This site on the SCP2 domain-containing protein from Aspergillus mixes greasy and polar chemistry in a small space. Methionine and leucine sit on a helix beside arginine and glutamine, next to a loop of glycine, serine, valine and asparagine. A binder has to cover the nonpolar surface without leaving charges or backbone groups buried and unpaired.

The structures and binding outcomes described here are all computed, with none measured.

Target sequence: MSKDFRADGYYDSWSSNLNKASPEKRQGLVHKHRTLYEIIVKKGSEQSTIFINLKRGEGEITRSTSDHADVIATIGDDDLIHWIQGSVNGQRLFMLGKLKVKDRLFQDLNTLES

Starting antibody Fv: VH: QVQLQESGPGLVKPSETLSLTCTVSGFSTDDYLWHWVRQAPGKGLEWLGVISLLGITFYNTPFTSRLTISVDTSKNQFSLKLSSVTAADTAVYYCARSDDTSFGHWGQGTLVTVSS VL: EIVLTQSPDFQSVTPKEKVTITCRASQSVGKALHWYQQKPDQSPKLLIKHGTELESGIPSRFSGSGSGTDFTLTINSLEAEDAATYYCQQGFDILQTFGQGTKLEIK

This is the structural model for those sequences.
């Protein structure tokens, strides 16, 4: 891979931290979130995908999954880093069109013609 | 370096609509949000609301029923309308740009007096 | 709504002294806390962003510290021109808020 995503360092860190956490902490995160997140990170014409599975079990962070994500977020590599570091909030990224979010629940509501 | 300038009537009658325009030297990037802030005489700063160039808005809670912020990118302007004004709406009104959650650039402010 | 409470509301200060102004947030705002100076009949002027970052053109006697809920603005040898009202502002939430202000006067 010729491109270095800044997000790849966080993927490694988050994956390691989750794997070191106690089963109780991991199950607590799953209980709180109950969600499979797909984070599509873009850098130029390339992308790097992170799956954060806090839907069942003890959770895991992977590069692929056979399950359908409940929430799909698309964001640029640099914007994701700024969000993680707290220098910009997600609402701001959404207002600027830099964060795109697709949620299965919101899609279902839209199809009900509410 | 961006410049912002407020314009509009300095005197508005009670129950009418306060209308202001902020003229910006250019909307050269989409990394910024555009805000209205006011300050009653002798009082502190009060944030009113924000708009993006995509037209997405958020308003401070007390103003959600009375406040409209809009943007016209072809004129390099964004605007404020505050309906049903009272003397409590007398203030200096500022437009401002936020870069990365801070307000780095402000207009000079314009005093709007609500009086019969 | 995130409430910012500044302390003190008012302070009369001798030149060359160190001045400390605090801002406490009702919930964590991370590093999204910024400081402004406002002189009479002027627009606010950004001094410190992200809790600690000195804005370009601002004298080095100004500094900021803190993160989360407790933030401090420090003036390390007050100059007469620093007489002004100082505000903190949070940008953590899209609904922005300001502290109530701290007025500094010169003795």
């Amino acid at each position: 891979m010729s491109k270095d995503f800044r997000a790849d360092g966080y993927y490694d860190s988050w994956s390691s931290n989750l794997n070191k956490a106690s089963p109780e902490k991991r199950q607590g995160l799953v209980h709180k979130h109950r969600t499979l997140y797909e984070i599509i990170v873009k850098k130029g014409s390339e992308q790097s995908t992170i799956f954060i599975n806090l839907k069942r079990g003890e959770g895991e962070i992977t590069r692929s999954t056979s399950d359908h994500a409940d929430v799909i977020a698309t964001i640029g590599d640099d914007d994701l880093i700024h969000w993680i570091q707290g220098s910009v909030n997600g609402q701001r990224l959404f207002m600027l069109g830099k964060l795109k979010v697709k949620d299965r629940l919101f899609q279902d509501l839209n199809t009900l013609e509410s | 370096q961006v410049q912002l300038q407020e314009s509009g009537p300095g005197l508005v009658k009670p129950s009418e609509t306060l209308s202001l325009t902020c003229t910006v030297s250019g909307f050269s990037t989409d990394d910024y949000l555009w805000h209205w802030v006011r300050q009653a005489p002798g009082k502190g700063l009060e944030w009113l609301g924000v708009i993006s160039l995509l037209g997405i808005t958020f308003y401070n809670t007390p103003f959600t029923s009375r406040l409209t912020i809009s943007v016209d990118t072809s004129k390099n302007q964004f605007s404020l309308k505050l309906s049903s004004v009272t003397a409590a709406d007398t203030a200096v009104y500022y437009c401002a740009r936020s870069d990365d959650t801070s307000f780095g650039h402000w207009g000079q402010g314009t005093l709007v007096t609500v009086s019969s | 709504e995130i409430v910012l409470t500044q302390s003190p509301d008012f302070q009369s200060v001798t030149p060359k002294e160190k001045v400390t102004i605090t801002c406490r947030a009702s919930q964590s705002v991370g590093k999204a806390l910024h400081w402004y100076q406002q002189k009479p009949d002027q627009s606010p002027k950004l001094l410190i962003k992200h809790g600690t970052e000195l804005e370009s053109g601002i004298p080095s006697r100004f500094s900021g510290s803190g993160s989360g809920t407790d933030f401090t603005l420090t003036i390390n040898s007050l100059e007469a021109e620093d007489a002004a009202t100082y505000y903190c502002q949070q940008g953590f939430d899209i609904l922005q808020t300001f502290g109530q202000g701290t007025k500094l006067e010169i003795k």

Binder residues are marked HC (heavy chain) or LC (light chain), and unmarked residues belong to the target. Numbering runs sequentially along each chain. Each variant is compared with the parent sequence, the best design up to that point.

At the start, HC Leu33 lies against Arg92, Met95 and Leu96, while HC Val50, HC Ser52, HC Ile56 and HC Phe58 gather around Met95. HC Asp31 forms a salt bridge with Lys98. CDR-H1 and CDR-H3 hydrogen-bond to Arg92, and the CDR-L3 backbone to Asn89 and Gln91.

## Variant 1

With HC Ser52Arg/Ile56Leu and LC Gly91Ile, predicted affinity falls sharply. In the parent sequence, HC Ser52 hydrogen-bonds to the Met95 backbone, HC Ile56 rests on Met95, and the LC Gly91 backbone bonds to Asn89. The variant cannot be placed reliably, so its contacts are unknown. Crowding is plausible, since large side chains replace two very small ones.

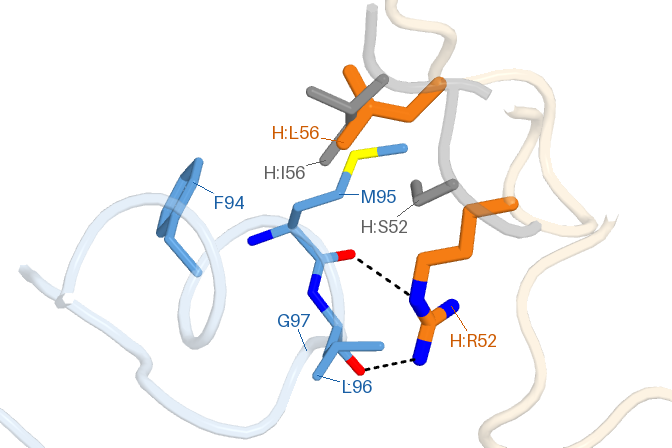
HC Ser52Arg/Ile56Leu near Phe94, Met95 and Leu96, with old side chains in gray, new ones in orange and target residues in blue. Here and below, any dashes link polar atoms that lie close in one sampled model; only those that persist from model to model count as bonds in the text.

## Variant 2

HC Asp30Asn/Tyr32Glu/Ser98Met with LC Gly91Leu ranks lower. The original HC Asp30 and HC Tyr32 only graze the target, but HC Ser98 hydrogen-bonds to Arg92 through both backbone and side chain. Methionine lacks that hydroxyl, and LC Leu91 adds bulk near Asn89. Either could hurt, though there is no dependable pose to check.

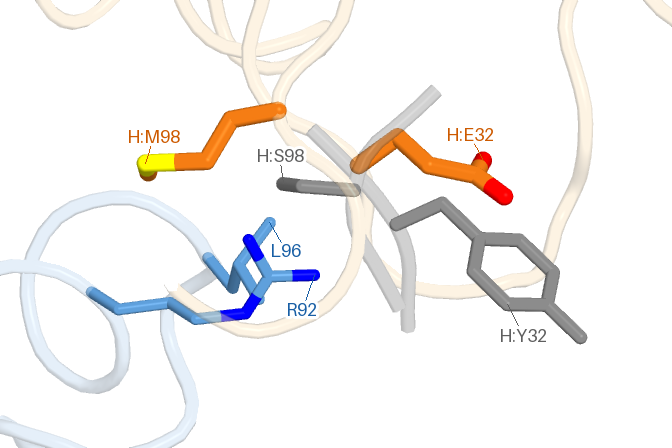
HC Tyr32Glu/Ser98Met beside Arg92 and Leu96.

## Variant 3

HC Tyr32Gly/Val50Phe/Ile56Leu comes out far behind in the prediction. HC Val50 and HC Ile56 both touch Met95 beforehand, and the new arrangement is uncertain. A phenyl ring may be too large for the space that valine fills, but the three edits are not tested separately.

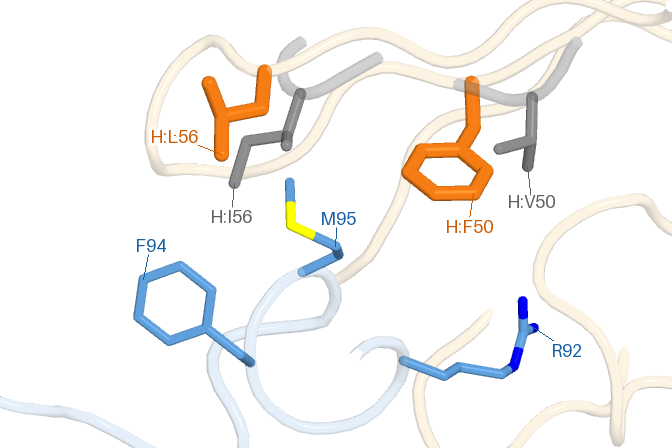
HC Val50Phe/Ile56Leu with Arg92, Phe94 and Met95.

## Variant 4

HC Asp99Pro/Thr101Ser and LC Lys31Leu/Gln96Asp improve the modelled interface and are carried forward. HC Pro99 keeps the backbone hydrogen bond to Arg92, HC Ser101 remains marginal, and neither LC position has a stable target contact before or after. The unedited HC Ile56 gains packing against Phe94.

These contacts explain little. Proline may stiffen CDR-H3, and a less positive light chain may suit a site bearing Arg92 and Lys98.

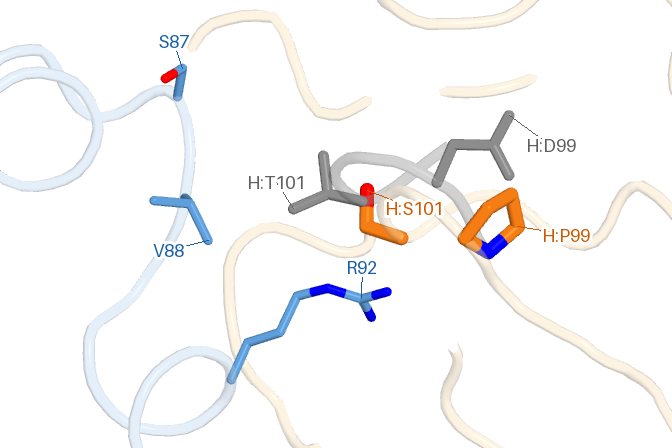
HC Asp99Pro/Thr101Ser near Ser87, Val88 and Arg92.

## Variant 5

Predicted binding is stronger with HC Leu54Ser/Asp100Thr and LC Gly91Thr, which join the parent sequence. Where HC Asp100 only brushes Arg92, threonine sits against Val88, Leu96 and Lys98. An uncharged side chain with a methyl group probably suits this largely nonpolar patch. LC Thr91 adds packing on Arg92, while HC Ser54 stays peripheral.

The pose also shifts. The backbones of LC Leu31 and LC Ala32 now hydrogen-bond to that of Gly86, and LC Leu31 meets Ser87. In exchange, HC Asp31 and HC Ser98 lose their backbone bonds to Arg92, and HC Ser52 loses its bond to Met95.

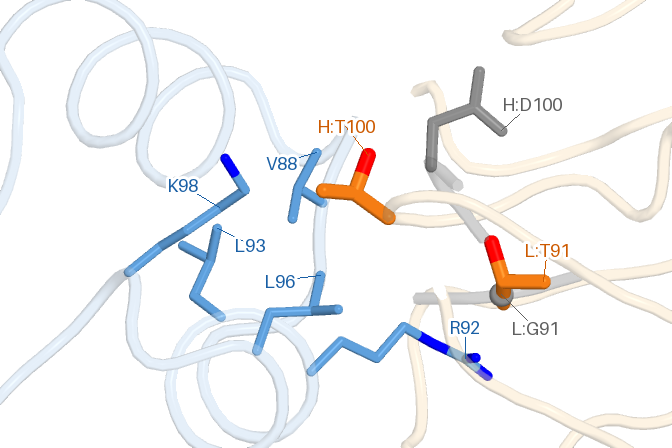
HC Asp100Thr and LC Gly91Thr among Val88, Arg92, Leu96 and Lys98, with the old binder superposed on the new pose.

## Variant 6

HC Leu33Trp/Thr57Trp with LC His50Ser/Ile94Tyr ranks far lower. The edits replace the packing of HC Leu33 on Arg92, Met95 and Leu96, of LC His50 on Ser87, and of LC Ile94 on Gln91. HC Thr57 has no lasting contact to lose. No trustworthy pose emerges, perhaps because large rings do not fit where aliphatic side chains already meet the helix.

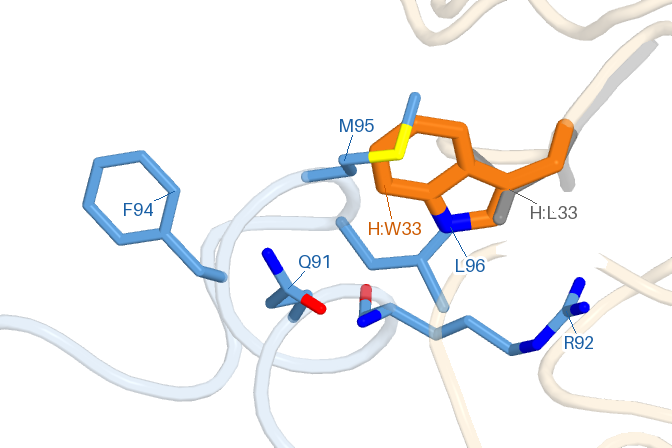
HC Leu33Trp by Arg92, Met95 and Leu96, with the variant superposed on the parent's pose.

## Variant 7

HC Leu33Gly/Thr57Leu/Thr100Gln and LC Ile94Thr make predicted binding much weaker. Glycine removes the HC Leu33 side chain from the helix, threonine shortens the LC residue resting on Gln91, and HC Gln100 brings a polar amide to the position facing Val88. Lost nonpolar contact is a reasonable guess, but the complex is too uncertain to confirm it.

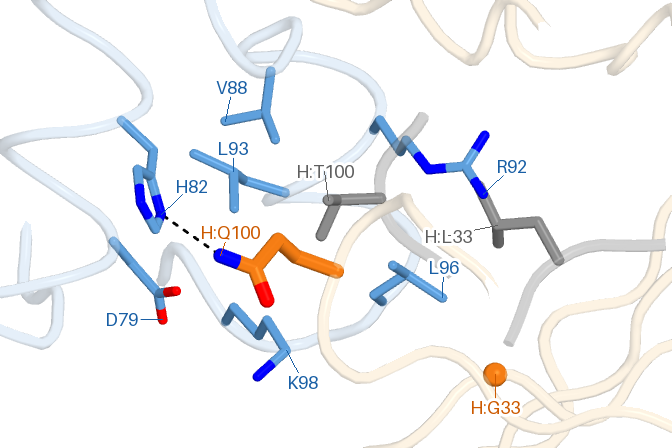
HC Leu33Gly/Thr100Gln with Val88, Arg92, Leu96 and Lys98.

## Variant 8

With HC Tyr32Gly/Phe58Tyr/Thr100Leu, predicted affinity rises, and all three edits are kept. HC Tyr58 preserves the packing on Met95, and its hydroxyl adds a hydrogen bond to Gln91. HC Leu100 lies against His82 and Val88, whereas threonine meets Val88, Leu96 and Lys98. Both the new bond and the longer hydrophobic reach may help. HC Gly32, like the tyrosine, hardly engages Leu96.

Around Arg92, LC Thr91 trades packing for a backbone hydrogen bond, LC Asp93 gains a backbone bond, and LC Ile94 gains packing.

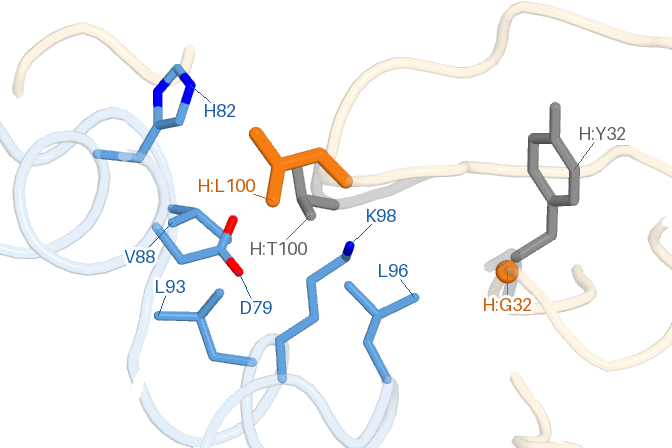
HC Tyr32Gly/Thr100Leu near His82, Val88, Leu96 and Lys98.

## Variant 9

HC Ser52Asn/Ile56Leu with LC Gly30Leu/Phe92Gln comes out ahead in the prediction and becomes the parent sequence. HC Asn52 restores the hydrogen bond to the Met95 backbone, probably because an amide reaches farther than serine's hydroxyl. HC Leu56 holds Met95 but lets go of Phe94. LC Leu30 turns a faint contact with Gly86 into packing, LC Gln92 retains the backbone bond to Asn89, and LC Thr91 again rests on Arg92.

HC Ile56Leu also appears in variants 1 and 3, which suggests that their losses stem from the accompanying edits.

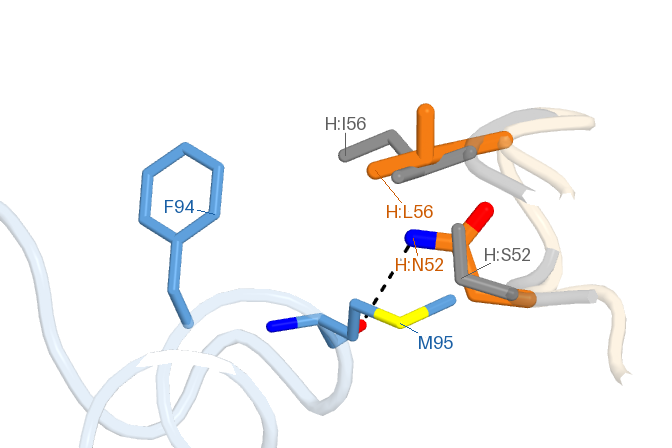
HC Ser52Asn/Ile56Leu beside Phe94 and Met95.

## Variant 10

HC Leu53His/Ser102Ala/Phe103Leu and LC Asp93Ser leave predicted affinity essentially unchanged and are not adopted. The HC positions stay off the target, apart from a glancing contact of HC His53 with Met95. LC Ser93 bonds to Arg92 through its backbone just as aspartate does, so the charge there seems dispensable. HC Ser101 gains a hydrogen bond to the Ser87 backbone while HC Tyr58 loses its bond to Gln91, possibly an even trade.

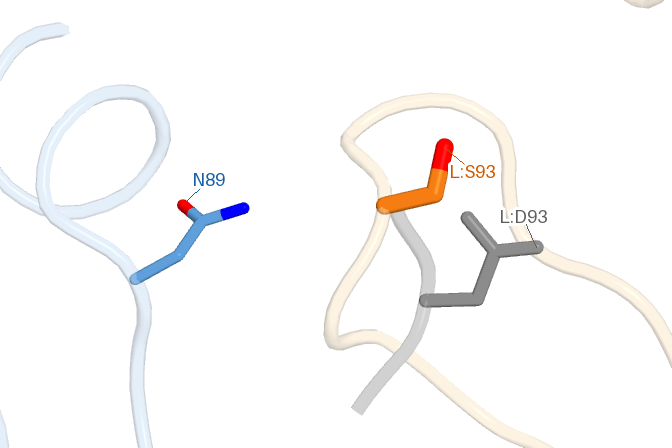
LC Asp93Ser next to Asn89.

## Variant 11

The modelled interface deteriorates badly with HC Asn52Ser/Tyr58His/Leu100Thr and LC Leu31Phe. HC Ser52 and HC His58 still touch Met95, but the respective bonds to its backbone and to Gln91 disappear. HC Leu100, which in the parent sequence covers His82, Val88 and Lys98, gives way to a threonine that only skims the surface. LC Phe31 keeps the Gly86 backbone bond without packing on Ser87. Every edit gives something up, so the cost may be shared.

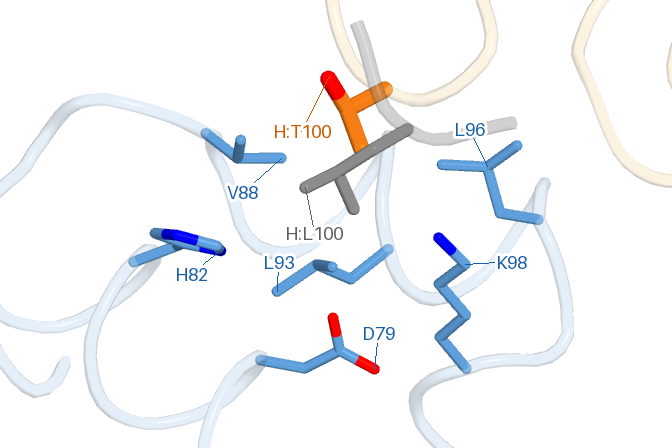
HC Leu100Thr facing His82, Val88, Leu96 and Lys98.

## Variant 12

HC Tyr58His/Leu100Thr with LC Leu31Tyr/Gln92Lys ranks much lower. Here the edited LC positions preserve their contacts with Gly86, Ser87 and Asn89. The visible losses are the Gln91 hydrogen bond at HC 58 and the packing at HC 100, as in variant 11. That points toward the HC pair, although a new lysine near this basic site could also contribute.

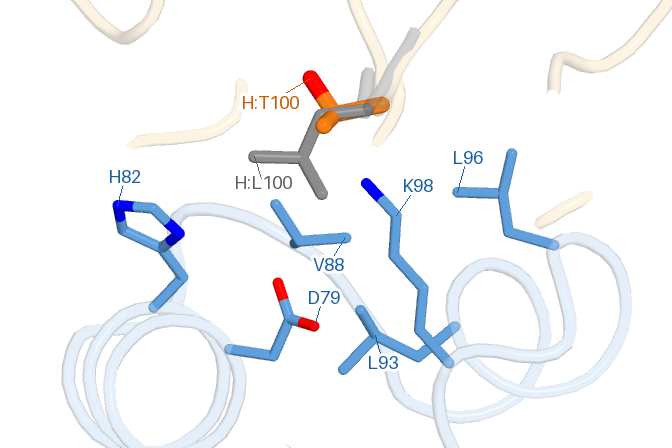
HC Leu100Thr with Asp79, His82, Val88 and Leu93.

## Variant 13

Predicted affinity falls steeply for HC Leu33His/Tyr58Phe with LC Leu30Tyr/Leu31Ile. Histidine puts a polar ring where HC Leu33 meets Met95 and Leu96, and HC Phe58 has no hydroxyl for Gln91. Both LC leucines on the Gly86–Ser87 loop also change shape. Without a credible pose, these possible causes cannot be separated.

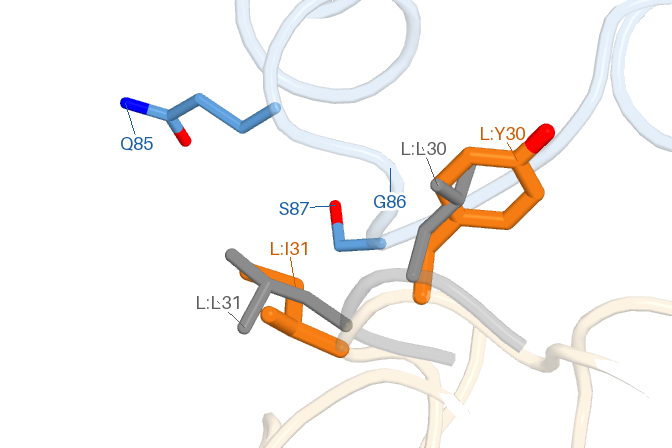
LC Leu30Tyr/Leu31Ile along Gln85, Gly86 and Ser87.

## Variant 14

HC Leu33Ile/Tyr58His/Leu100Val/Ser101Glu ends up far behind in the prediction. The variant's placement is unreliable, so only the old contacts offer clues. Isoleucine and valine branch closer to the backbone than leucine and may fit poorly against Met95 and Val88, respectively. The Gln91 bond of HC Tyr58 is also at risk, and HC Glu101 brings a charge near Val88.

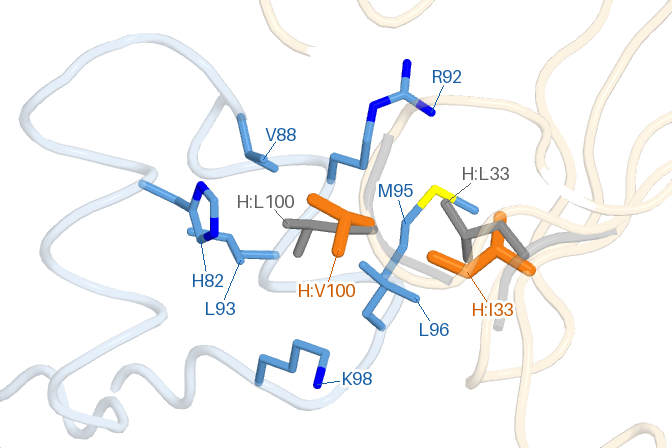
HC Leu33Ile/Leu100Val near His82, Val88, Arg92 and Met95, with the variant overlaid on the parent's pose.

## Variant 15

With HC Leu33Glu and LC Glu53Ala/Gln92Gly/Asp93Ala, predicted binding is far weaker. Beforehand, LC Glu53 scarcely reaches His82, while LC Gln92 and LC Asp93 bond through their backbones to Asn89 and Arg92. No firm pose is found afterward. A carboxylate at HC 33 is probably costly beside Met95 and Leu96, even with Arg92 close by, and glycine may loosen CDR-L3.

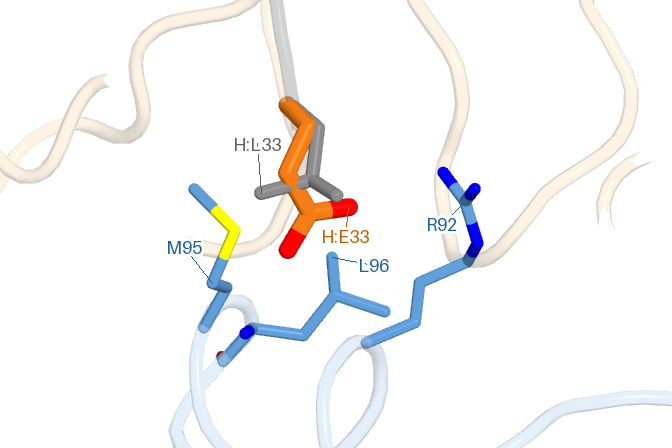
HC Leu33Glu beside Arg92, Met95 and Leu96, with the variant placed on the parent's pose.

## Variant 16

HC Tyr58His/Leu100Ser with LC Leu31Tyr ranks lower. This time HC His58 keeps both the Gln91 bond and the Met95 contact, and LC Tyr31 holds Gly86 and Ser87. The evident loss is at HC 100, where serine makes only faint contact in place of leucine's packing. The retained Gln91 bond and a new backbone bond from HC Pro99 to Lys98 may explain why the drop is smaller than in variant 12.

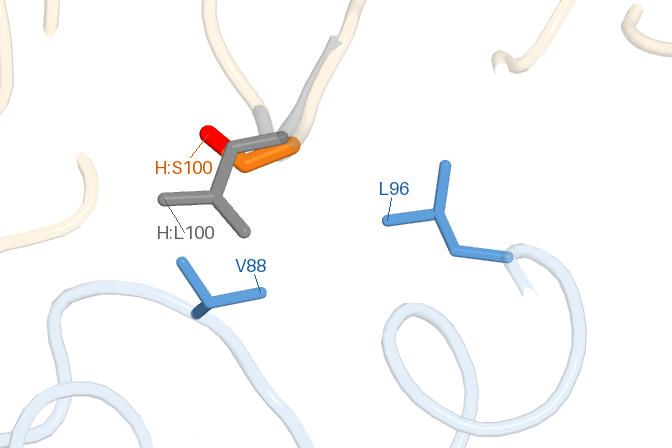
HC Leu100Ser by Val88 and Leu96, with the old binder overlaid on the new pose.

## Variant 17

Under HC Leu100Trp and LC Leu31His/Glu53Gln, the modelled interface deteriorates greatly. HC Trp100 keeps His82 and Val88, leaves Lys98, and reaches Asp79 and Leu93. LC His31 retains the Gly86 bond and adds one to the Gln85 backbone, but no longer rests on Ser87. LC Gln53 loses a slight contact with His82. These exchanges do not account for so large a drop, and they show that a wider footprint need not rank higher.

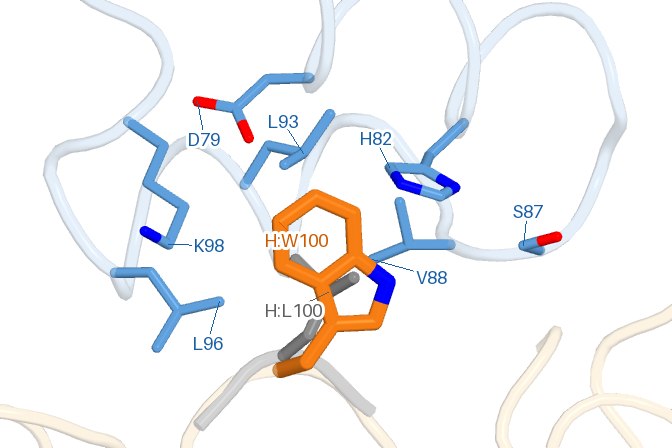
HC Leu100Trp among Asp79, His82, Val88 and Leu93.

## Variant 18

HC Ser101Thr with LC Val29Gln/Leu31Gly/His50Tyr gives weaker predicted binding. HC Thr101 gains packing on Val88 and Arg92, and LC Tyr50 adds His82 to its Ser87 contact. However, LC Gln29 and LC Gly31 have no lasting hold on the target, the Gly86 backbone bonds of LC 31 and LC 32 vanish, and LC Thr91 stops packing on Arg92. A flexible glycine may release CDR-L1, outweighing the gains.

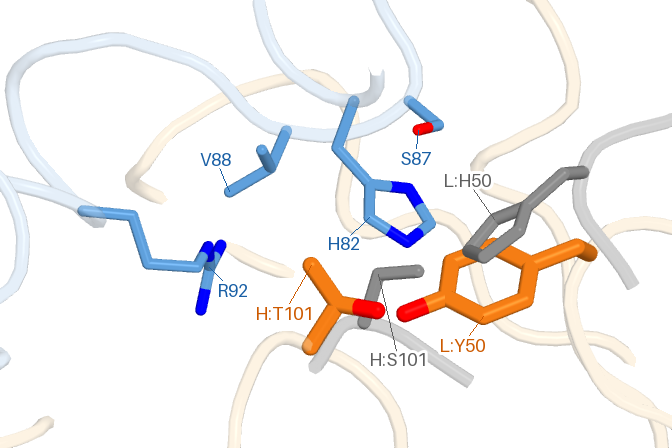
HC Ser101Thr and LC His50Tyr near His82, Ser87, Val88 and Arg92.

## What the predictions favor

Variant 9 is the best design overall. It ranks far above the start, and its interface is predicted with moderate confidence. It carries HC Tyr32Gly/Ser52Asn/Leu54Ser/Ile56Leu/Phe58Tyr/Asp99Pro/Asp100Leu/Thr101Ser and LC Gly30Leu/Lys31Leu/Gly91Thr/Phe92Gln/Gln96Asp.

Final sequence: VH: QVQLQESGPGLVKPSETLSLTCTVSGFSTDDGLWHWVRQAPGKGLEWLGVINLSGLTYYNTPFTSRLTISVDTSKNQFSLKLSSVTAADTAVYYCARSPLSSFGHWGQGTLVTVSS VL: EIVLTQSPDFQSVTPKEKVTITCRASQSVLLALHWYQQKPDQSPKLLIKHGTELESGIPSRFSGSGSGTDFTLTINSLEAEDAATYYCQQTQDILDTFGQGTKLEIK

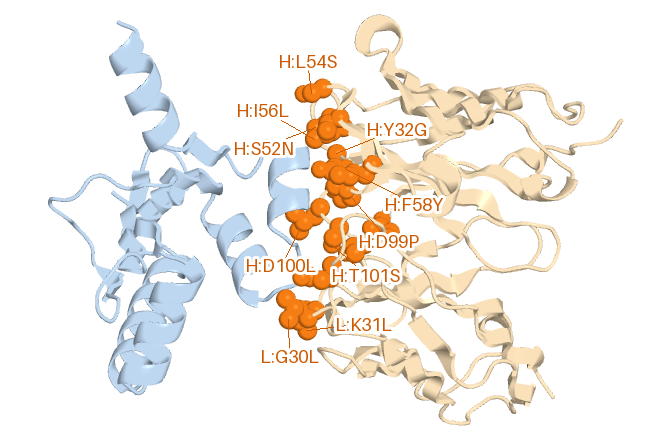
The whole final complex, with the target in pale blue, the binder in pale orange and side chains that differ from the start as orange spheres.

Every variant combines edits, so preferences at single positions are inferences. The predictions favor medium-sized aliphatic side chains on the nonpolar patches: HC Leu33 across Arg92, Met95 and Leu96, and HC Leu100 against His82, Val88 and Lys98. All variants replacing either leucine rank lower, whether the substitute is smaller, larger, more polar or differently branched. Around Met95, they favor HC Leu56 together with residues that both pack and hydrogen-bond, HC Asn52 to the Met95 backbone and HC Tyr58 to Gln91.

On the light chain, the favored interface relies heavily on backbone. LC Leu31 and LC Ala32 pair with Gly86, with LC Leu30 and LC His50 covering the same loop. LC Thr91, LC Gln92 and LC Asp93 present backbone groups to Arg92 and Asn89, and LC Ile94 lies across Gln91, Arg92 and Met95. LC Asp96, which has no partner when introduced, forms a salt bridge with Arg92 in the final model.

The predictions argue against bulky side chains at HC 50 and HC 52, leucine or isoleucine at LC 91, histidine at HC 58, and glycine or rings at LC 31. They favor closely fitting leucines, polar groups with a partner in reach, and intact backbone pairing at Gly86.